The target was a bacterial DUF2442 domain-containing protein.

Target sequence: MNKLLSCEFNIDTGNVECRFADGTMISIDCDVVEDTIDGTLPFVRVRTELDWLIYNAPREYVQLVLNGGLNAYLKNSR

Starting binder sequence: PPPEDASPEEMRAFLHRMKRAGVRIEFVDDDGRYYEIPPNEESERRIESLSPKELRIVYDRFREGVMELLYGPAALNQ

Here is the predicted structure of the unmutated complex.
């Protein structure tokens, strides 16, 4: 079983980086993710919620990206 | 994510879906070979150029990481 060691936003790359015990890195390009967001959602709200997830709950951010639930999350948050 | 016994077409579809979602991977296999899905438009050509053996290697590692991110323990540093 490949264990997750860290899940952190890297401001230098703009990615959320997930590092595993075997040296594997899975990373999320936050700019690409932002391009997938429903354009009808209010920009300030989307930015605020995404920044909070990225800095305070990066693994939850990654899970929402991987399971396709990010847009639903953003719609339900306000 | 797709099952462990995915066909080559299913494996490539998974990699393309991850790239479009902004999700990337890089790692070194047990033999010291480096693998990555590039973060740019060239990733689609790279995914299609993987040999069946290379595709299995990348897919297995990517799937394992995704499963750990989605379903693994919540506590990262314990």
């Amino acid at each position: 079983m490949n264990k997750l060691l860290s899940c952190e936003f890297n401001i230098d790359t703009g990615n959320v980086e997930c590092r595993f015990a075997d040296g594997t890195m899975i990373s999320i390009d936050c700019d690409v993710v932002e391009d997938t967001i429903d354009g009808t959602l209010p920009f300030v709200r989307v930015r605020t919620e995404l920044d909070w997830l990225i800095y305070n709950a990066p693994r939850e951010y990654v899970q929402l990206v991987l399971n396709g639930g990010l847009n639903a999350y953003l719609k339900n948050s306000r | 994510p797709p099952p462990e016994d995915a066909s080559p077409e299913e494996m490539r579809a998974f990699l393309h879906r991850m790239k479009r979602a902004g999700v990337r991977i890089e790692f070194v296999d047990d033999d010291g070979r480096y693998y990555e899905i590039p973060p740019n438009e060239e990733s689609e050509r790279r995914i299609e150029s993987l040999s069946p053996k290379e595709l299995r290697i990348v897919y297995d590692r990517f799937r394992e990481g995704v499963m750990e991110l989605l379903y693994g323990p919540a506590a990262l540093n314990q």

Nothing was measured in a laboratory: every structure was computed, and every effect on binding was judged from those predictions.

## Variant 1: Y35W

The Y35W variant looked like a better binder than the starting sequence in the prediction. Position 35 lay on the binder's second strand, where neither tyrosine nor tryptophan kept contact with the target. The only new interaction, binder E64 approaching the similarly charged target D22, did not explain the gain. The larger ring may have helped the binder's own fold. This variant became the parent sequence.

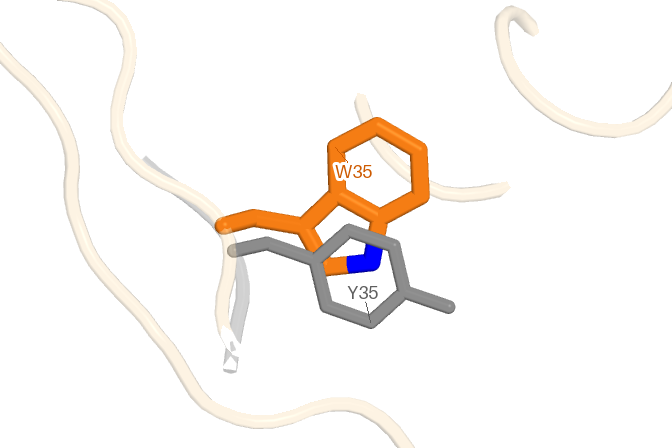
Y35W, with the old side chain gray and the new one orange; target residues are blue in the close-ups, but none was near enough to draw here. Here and below, any dashes link polar atoms that lie close in one sampled model; a bond that most other predictions lack is treated as absent in the text.

## Variant 2: F62Y and Q78E

With F62Y and Q78E, predicted binding was unaffected. On the binder's third helix, tyrosine rested against target I26 as phenylalanine had, suggesting room for the hydroxyl. The terminal residue 78 stayed clear of the target either way. Binder E64 lost its hydrogen bond to the backbone of target N2 without evident cost. Neither substitution was kept.

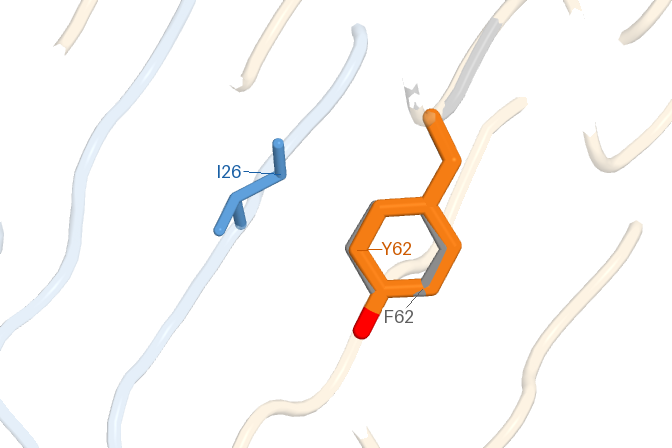
F62Y beside target I26.

## Variant 3: G65Q and L76Y

The computed effect of G65Q and L76Y, judged against the parent sequence, was a reduction in binding. G65, in the third helix, had only grazed target F20 and I26. Glutamine lay against both, reached target N2 and T24, and hydrogen-bonded to target D22 and T24. In the binder's tail, L76 had touched target L4, while tyrosine also covered target L5, S6, C7 and R59.

A broader interface was thus no advantage. Glutamine may have crowded a spot where the helix ran close to the target, but either substitution could have been responsible. Both were dropped.

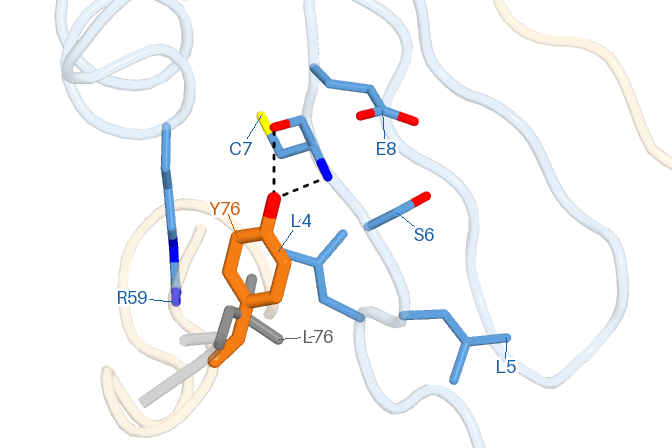
L76Y with target L4, L5, S6, C7, E8 and R59.

## Variant 4: E10Q and R24K

When E10Q and R24K were introduced into the parent sequence, modelled binding improved. Position 10, on the first helix, was off the interface before and after. On the first strand, lysine preserved arginine's backbone pairing with target S27. Binder E26 lost its side-chain contact with target M25, and binder E64 moved away from target D22. Less repulsion between those acids might have helped, although their approach had accompanied a gain in variant 1, so the cause remained unclear. Both substitutions joined Y35W in the new parent sequence.

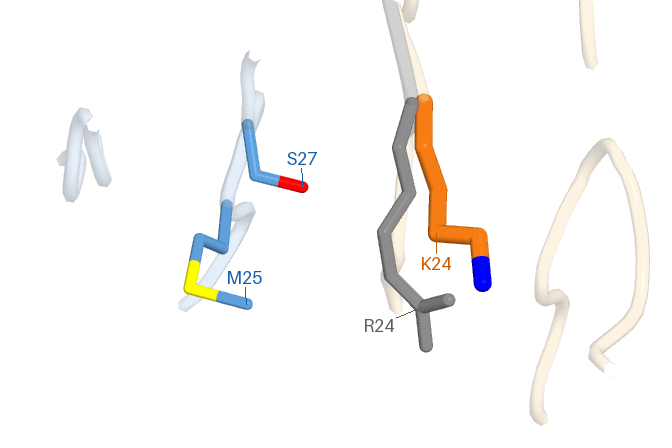
R24K alongside target M25 and S27.

## Variant 5: I25V and E68D

After I25V and E68D, the binder was expected to lose affinity relative to the parent sequence. Each substitution shortened a side chain. On the first strand, valine still met target I26 but no longer reached target T24. On the third helix, aspartate stayed against target F20, but the backbone hydrogen bond from position 68 to target R59 disappeared. Binder L70 also shifted from target Q63 toward N67. The helix may have been seated differently, though neither substitution could be singled out. The pair was discarded.

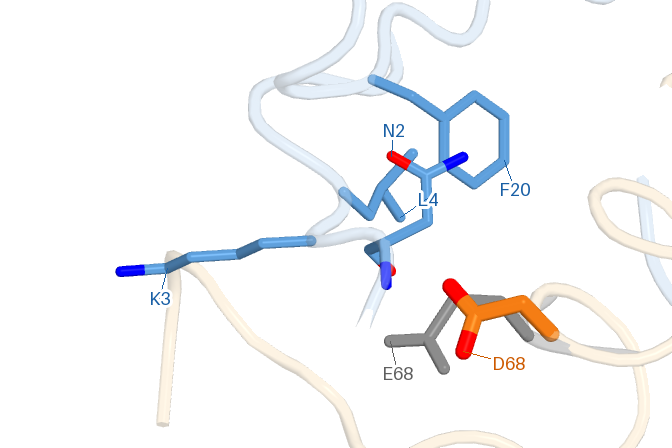
E68D near target N2, K3, L4 and F20.

## Variant 6: A21I

The predicted grip of the A21I variant neither tightened nor loosened. A21, on the first helix, had brushed target V32, V33 and V65. Isoleucine settled against target V65, a reasonable hydrophobic match, but binder V23 lost contact with target I28. One contact may simply have offset the other, and alanine was retained.

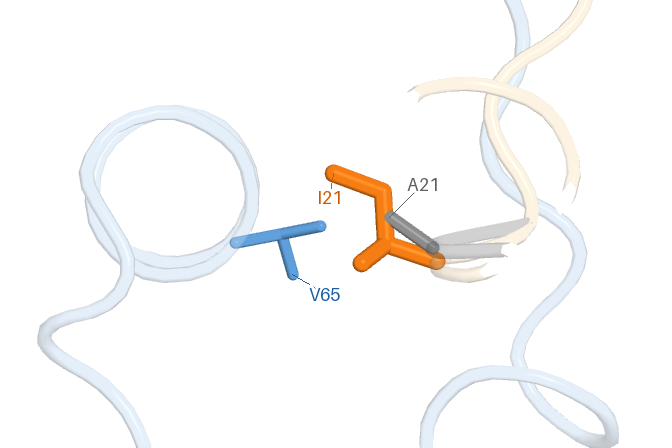
A21I next to target V65.

## Variant 7: G22D and I25V

The G22D and I25V variant was modelled as a worse binder than the parent sequence. G22, in the loop entering the first strand, had formed a backbone hydrogen bond with target D29. Aspartate lost that bond and leaned on the nonpolar target V32, a poor partner for a charge. Valine again gave up target T24, while binder M18 gained contact with target L66. The loop may have needed glycine's backbone freedom, although I25V confounded the comparison. Neither substitution was adopted.

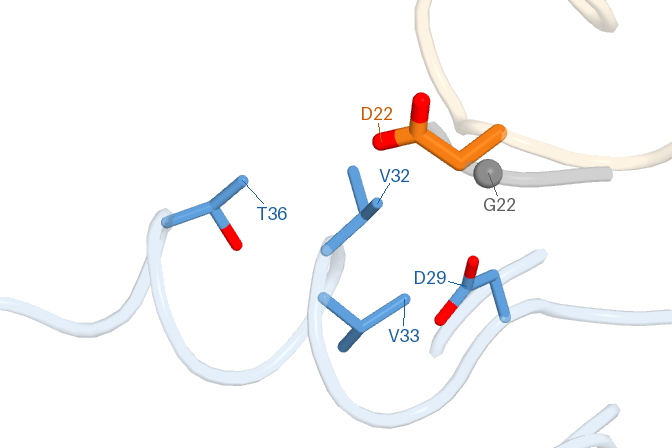
G22D with target D29, V32, V33 and T36.

## Variant 8: K24G and I47V

As for K24G and I47V, computed binding was essentially unchanged. Even without a side chain, position 24 kept its backbone pairing with target S27, suggesting that the main chain did the work there. Position 47, on the second helix, remained away from the target. New contacts from binder R17, E26 and P39 to target L66, M25 and S27, respectively, brought no net benefit. The parent sequence stood.

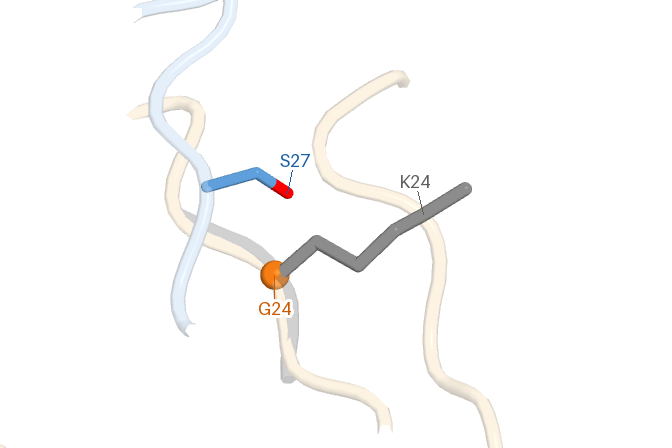
K24G opposite target S27.

## Variant 9: I25V and E26R

The predicted effect of I25V and E26R was neutral. Arginine maintained the first strand's backbone pairing with target M25 despite the charge reversal, and laid its long side chain against that methionine. Valine once more touched target I26 but not T24. Unless arginine compensated for it, I25V cost little, which pointed toward E68D and G22D as the likelier causes of the earlier losses. This pair was not retained.

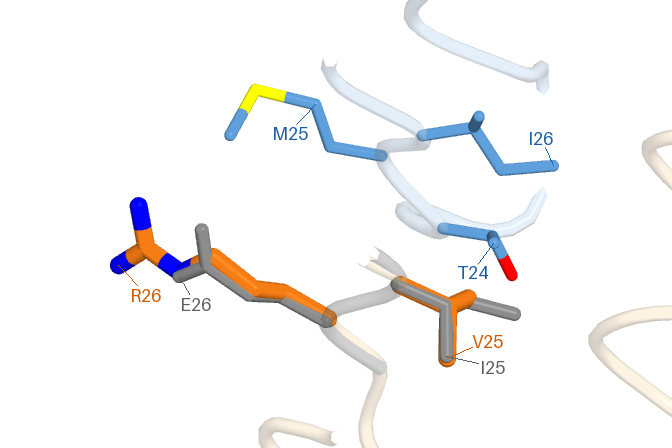
E26R and I25V facing target T24, M25 and I26.

## Variant 10: E26I and L70F

Introducing E26I and L70F left modelled binding about where it had been. Isoleucine also preserved the backbone pairing with target M25. On the third helix, phenylalanine kept leucine's contacts with target Q63 and L66 and extended to N67. Binder E68 gained contacts with target N2, K3 and the L4 backbone, but binder V66 and L69 withdrew from target L66, and L69 also left target I26. The ring seemed to redistribute the helix's contacts to no overall advantage, and both substitutions were set aside.

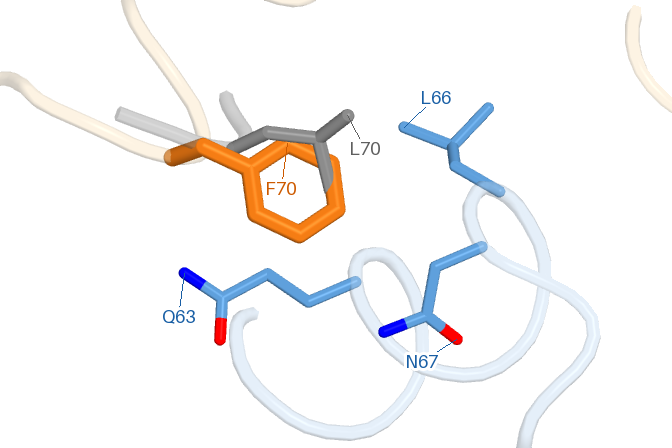
L70F against target Q63, L66 and N67.

## Variant 11: R61A

After R61A, predicted affinity was on a par with the parent sequence. From the third helix, arginine had formed a salt bridge with target D22 and a hydrogen bond with target T24. Alanine made neither. Such polar interactions compete with water when exposed, which may explain why they seemed dispensable. The parent sequence kept R61.

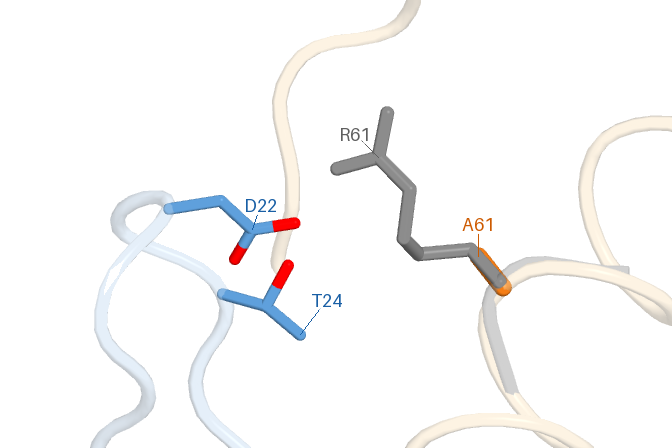
R61A near target D22 and T24.

## Variant 12: R17S and R61K

With R17S and R61K, the computed hold on the target was no tighter or looser. Serine gave up the first helix's faint contact between R17 and target L66. Lysine preserved the salt bridge to target D22 and touched target T24 without hydrogen-bonding to it. Binder E64 drifted toward target D22 and lost its bond to the target N2 backbone. The result agreed with the tolerance of alanine at position 61, and neither substitution was taken up.

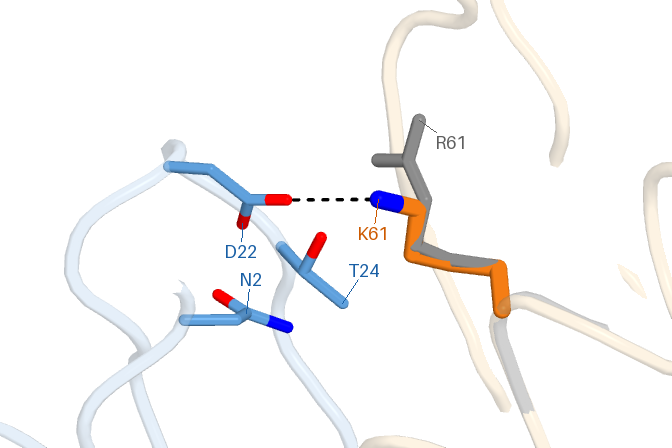
R61K with target N2, D22 and T24.

## Variant 13: G22W

The G22W variant looked like a weaker binder than the parent sequence in the model. Like aspartate, tryptophan lost the loop's backbone hydrogen bond to target D29 and lay against target V32, while binder M18 again met target L66. This time the substitution was alone, and its side chain was a good chemical match for valine. The shared problem therefore seemed to be loop geometry rather than charge. Glycine stayed.

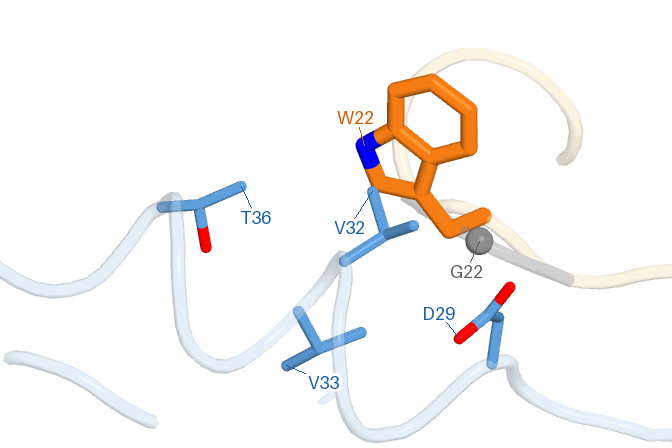
G22W with target D29, V32, V33 and T36.

## Variant 14: E64H

In the case of E64H, predicted binding suffered. On the third helix, glutamate had rested against target N2 and accepted a hydrogen bond from its backbone, whereas histidine had no lasting contact with the target. That bond had vanished harmlessly in variants 2 and 12, so the loss more plausibly reflected complete separation from N2, or removal of a negative charge near the target's amino terminus. The substitution was rejected.

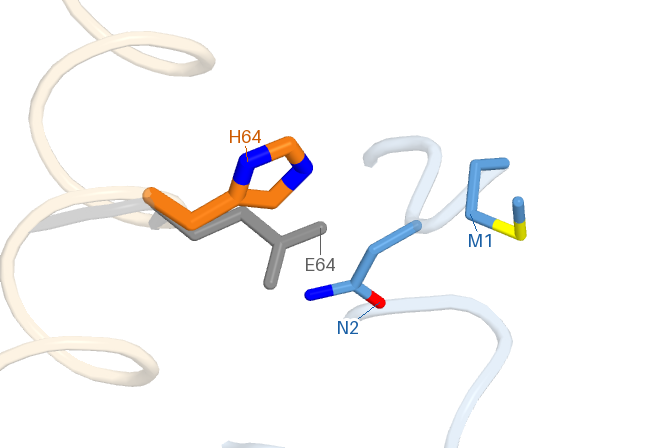
E64H near target M1 and N2.

## Variant 15: L76E

The effect of L76E on computed binding was neutral. Leucine in the binder's tail had lain against target L4 and S6, and the charged glutamate let go of both. This peripheral contact apparently contributed little. The parent sequence was left unchanged.

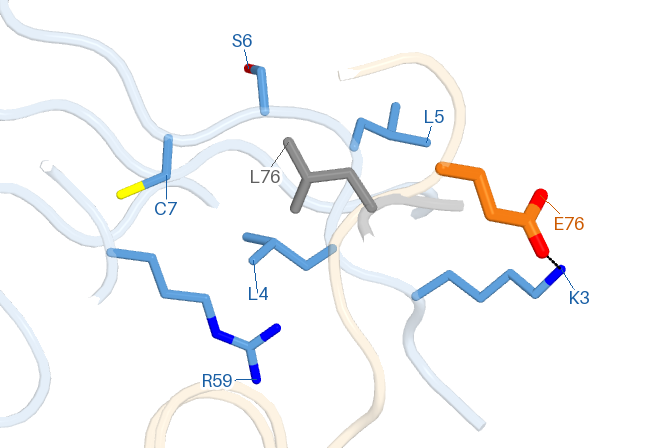
L76E with the target stretch from K3 to C7 and target R59.

## Variant 16: L69F

When L69F was introduced, binding was predicted to weaken. Leucine had reached from the third helix into a hydrophobic pocket of target L4, C18, F20, I26, V62 and L66, while its backbone hydrogen-bonded to target R59 and Q63. Phenylalanine shifted toward target C7, left target F20 and I26, and lost those hydrogen bonds. Binder E68 also lost its backbone bond to target R59. The rigid ring probably fitted the pocket poorly and displaced the end of the helix. Leucine was kept.

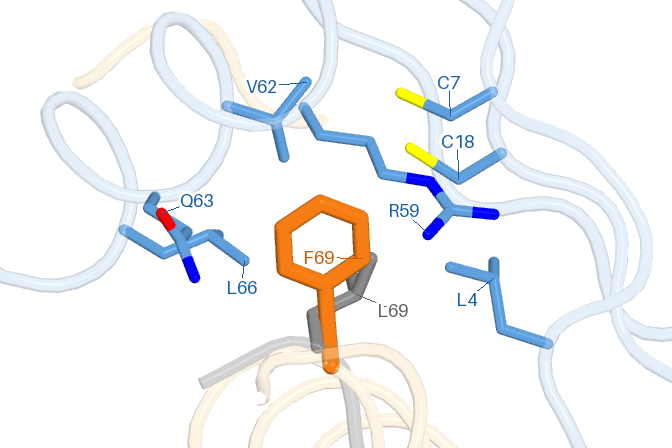
L69F among target L4, C7, C18, R59, V62, Q63 and L66.

## Variant 17: K19R and L76Q

After K19R and L76Q, expected affinity matched that of the parent sequence. On the first helix, arginine lost lysine's marginal contact with target V32. Glutamine at 76 released target L4 and S6, as glutamate had. The bonds from binder E64 to the target N2 backbone and from the binder E68 backbone to target R59 also disappeared, suggesting that neither was essential. Both substitutions were left out.

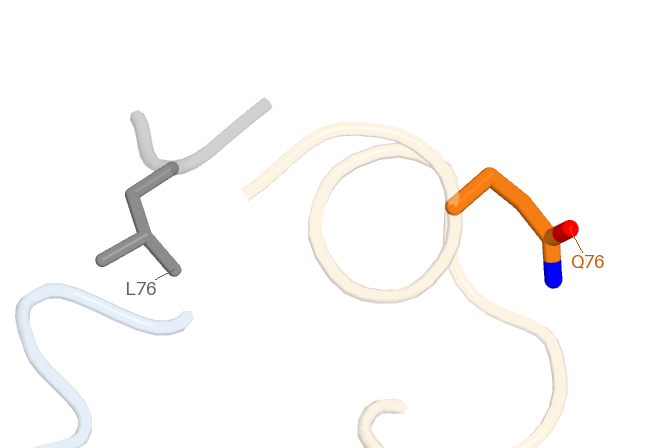
L76Q, with the old binder laid onto the new pose and no target residue close enough to draw.

## Variant 18: R20S

The modelled grip of the R20S variant was about that of the parent sequence. Arginine and serine alike only skimmed target V32 and T36 from the first helix, so shortening the side chain and removing its charge apparently sacrificed little. Arginine remained.

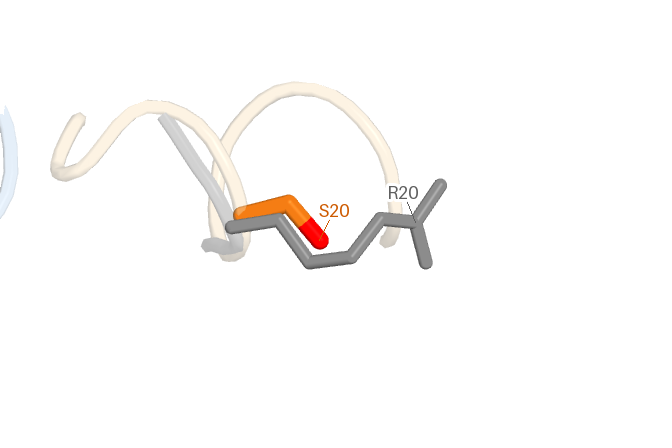
R20S, with no target residue near enough to show.

## Variant 19: I25M and L69Y

The I25M and L69Y variant was predicted to bind far worse than the parent sequence. Methionine preserved the first strand's contacts with target T24 and I26. Tyrosine occupied much of leucine's pocket but lost target I26 and the backbone hydrogen bonds to target R59 and Q63. Binder E64 also separated from target N2, and binder V66 from target L66. Given the L69F result, tyrosine was the likelier cause, adding a polar hydroxyl to a ring that already seemed ill-fitting, though a contribution from I25M could not be excluded. Neither was kept.

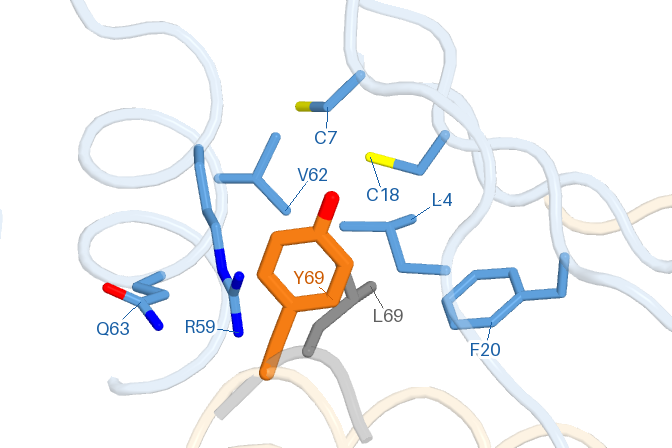
L69Y among target L4, C7, C18, F20, R59, V62 and Q63.

## The resulting design

The best design overall was variant 4, carrying E10Q, R24K and Y35W. It had a confidently modelled interface and was predicted to bind better than the starting sequence, although its contacts offered no clear reason for the gain.

Final binder sequence: PPPEDASPEQMRAFLHRMKRAGVKIEFVDDDGRYWEIPPNEESERRIESLSPKELRIVYDRFREGVMELLYGPAALNQ

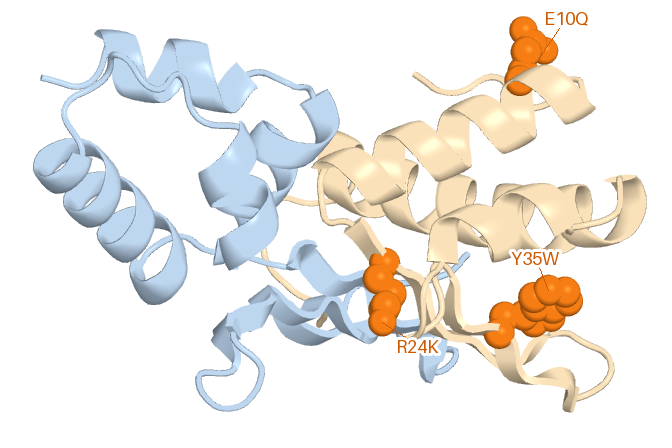
The final complex, with the target pale blue, the binder pale orange and the side chains that differ from the start shown as orange spheres.

## What the target favored

The predictions favored a binder that paired its backbone with target M25, S27 and D29 and set a helix over the adjacent hydrophobic pocket. Glycine was preferred at binder position 22, leading into the paired strand. Binder positions 24 and 26 accepted very different side chains, while V23 and I25 supplied nonpolar contact with target I28, L66 and I26.

On the helix, the predictions favored leucine at 69, filling the pocket with its backbone bonded to target R59 and Q63. Binder F62, V66 and L70 provided surrounding hydrophobic contact, with tyrosine tolerated at 62 and phenylalanine at 70. Glutamate was preferred to histidine at 64 and, less certainly, to aspartate at 68. The R61 salt bridge, the L76 contact and the first helix's glancing contacts appeared optional.

The substitutions to avoid, on these predictions, were aromatic rings at 69, replacements for G22, and the combination of larger side chains at 65 and 76. Extra contacts were no substitute for keeping the strand paired and the helix seated.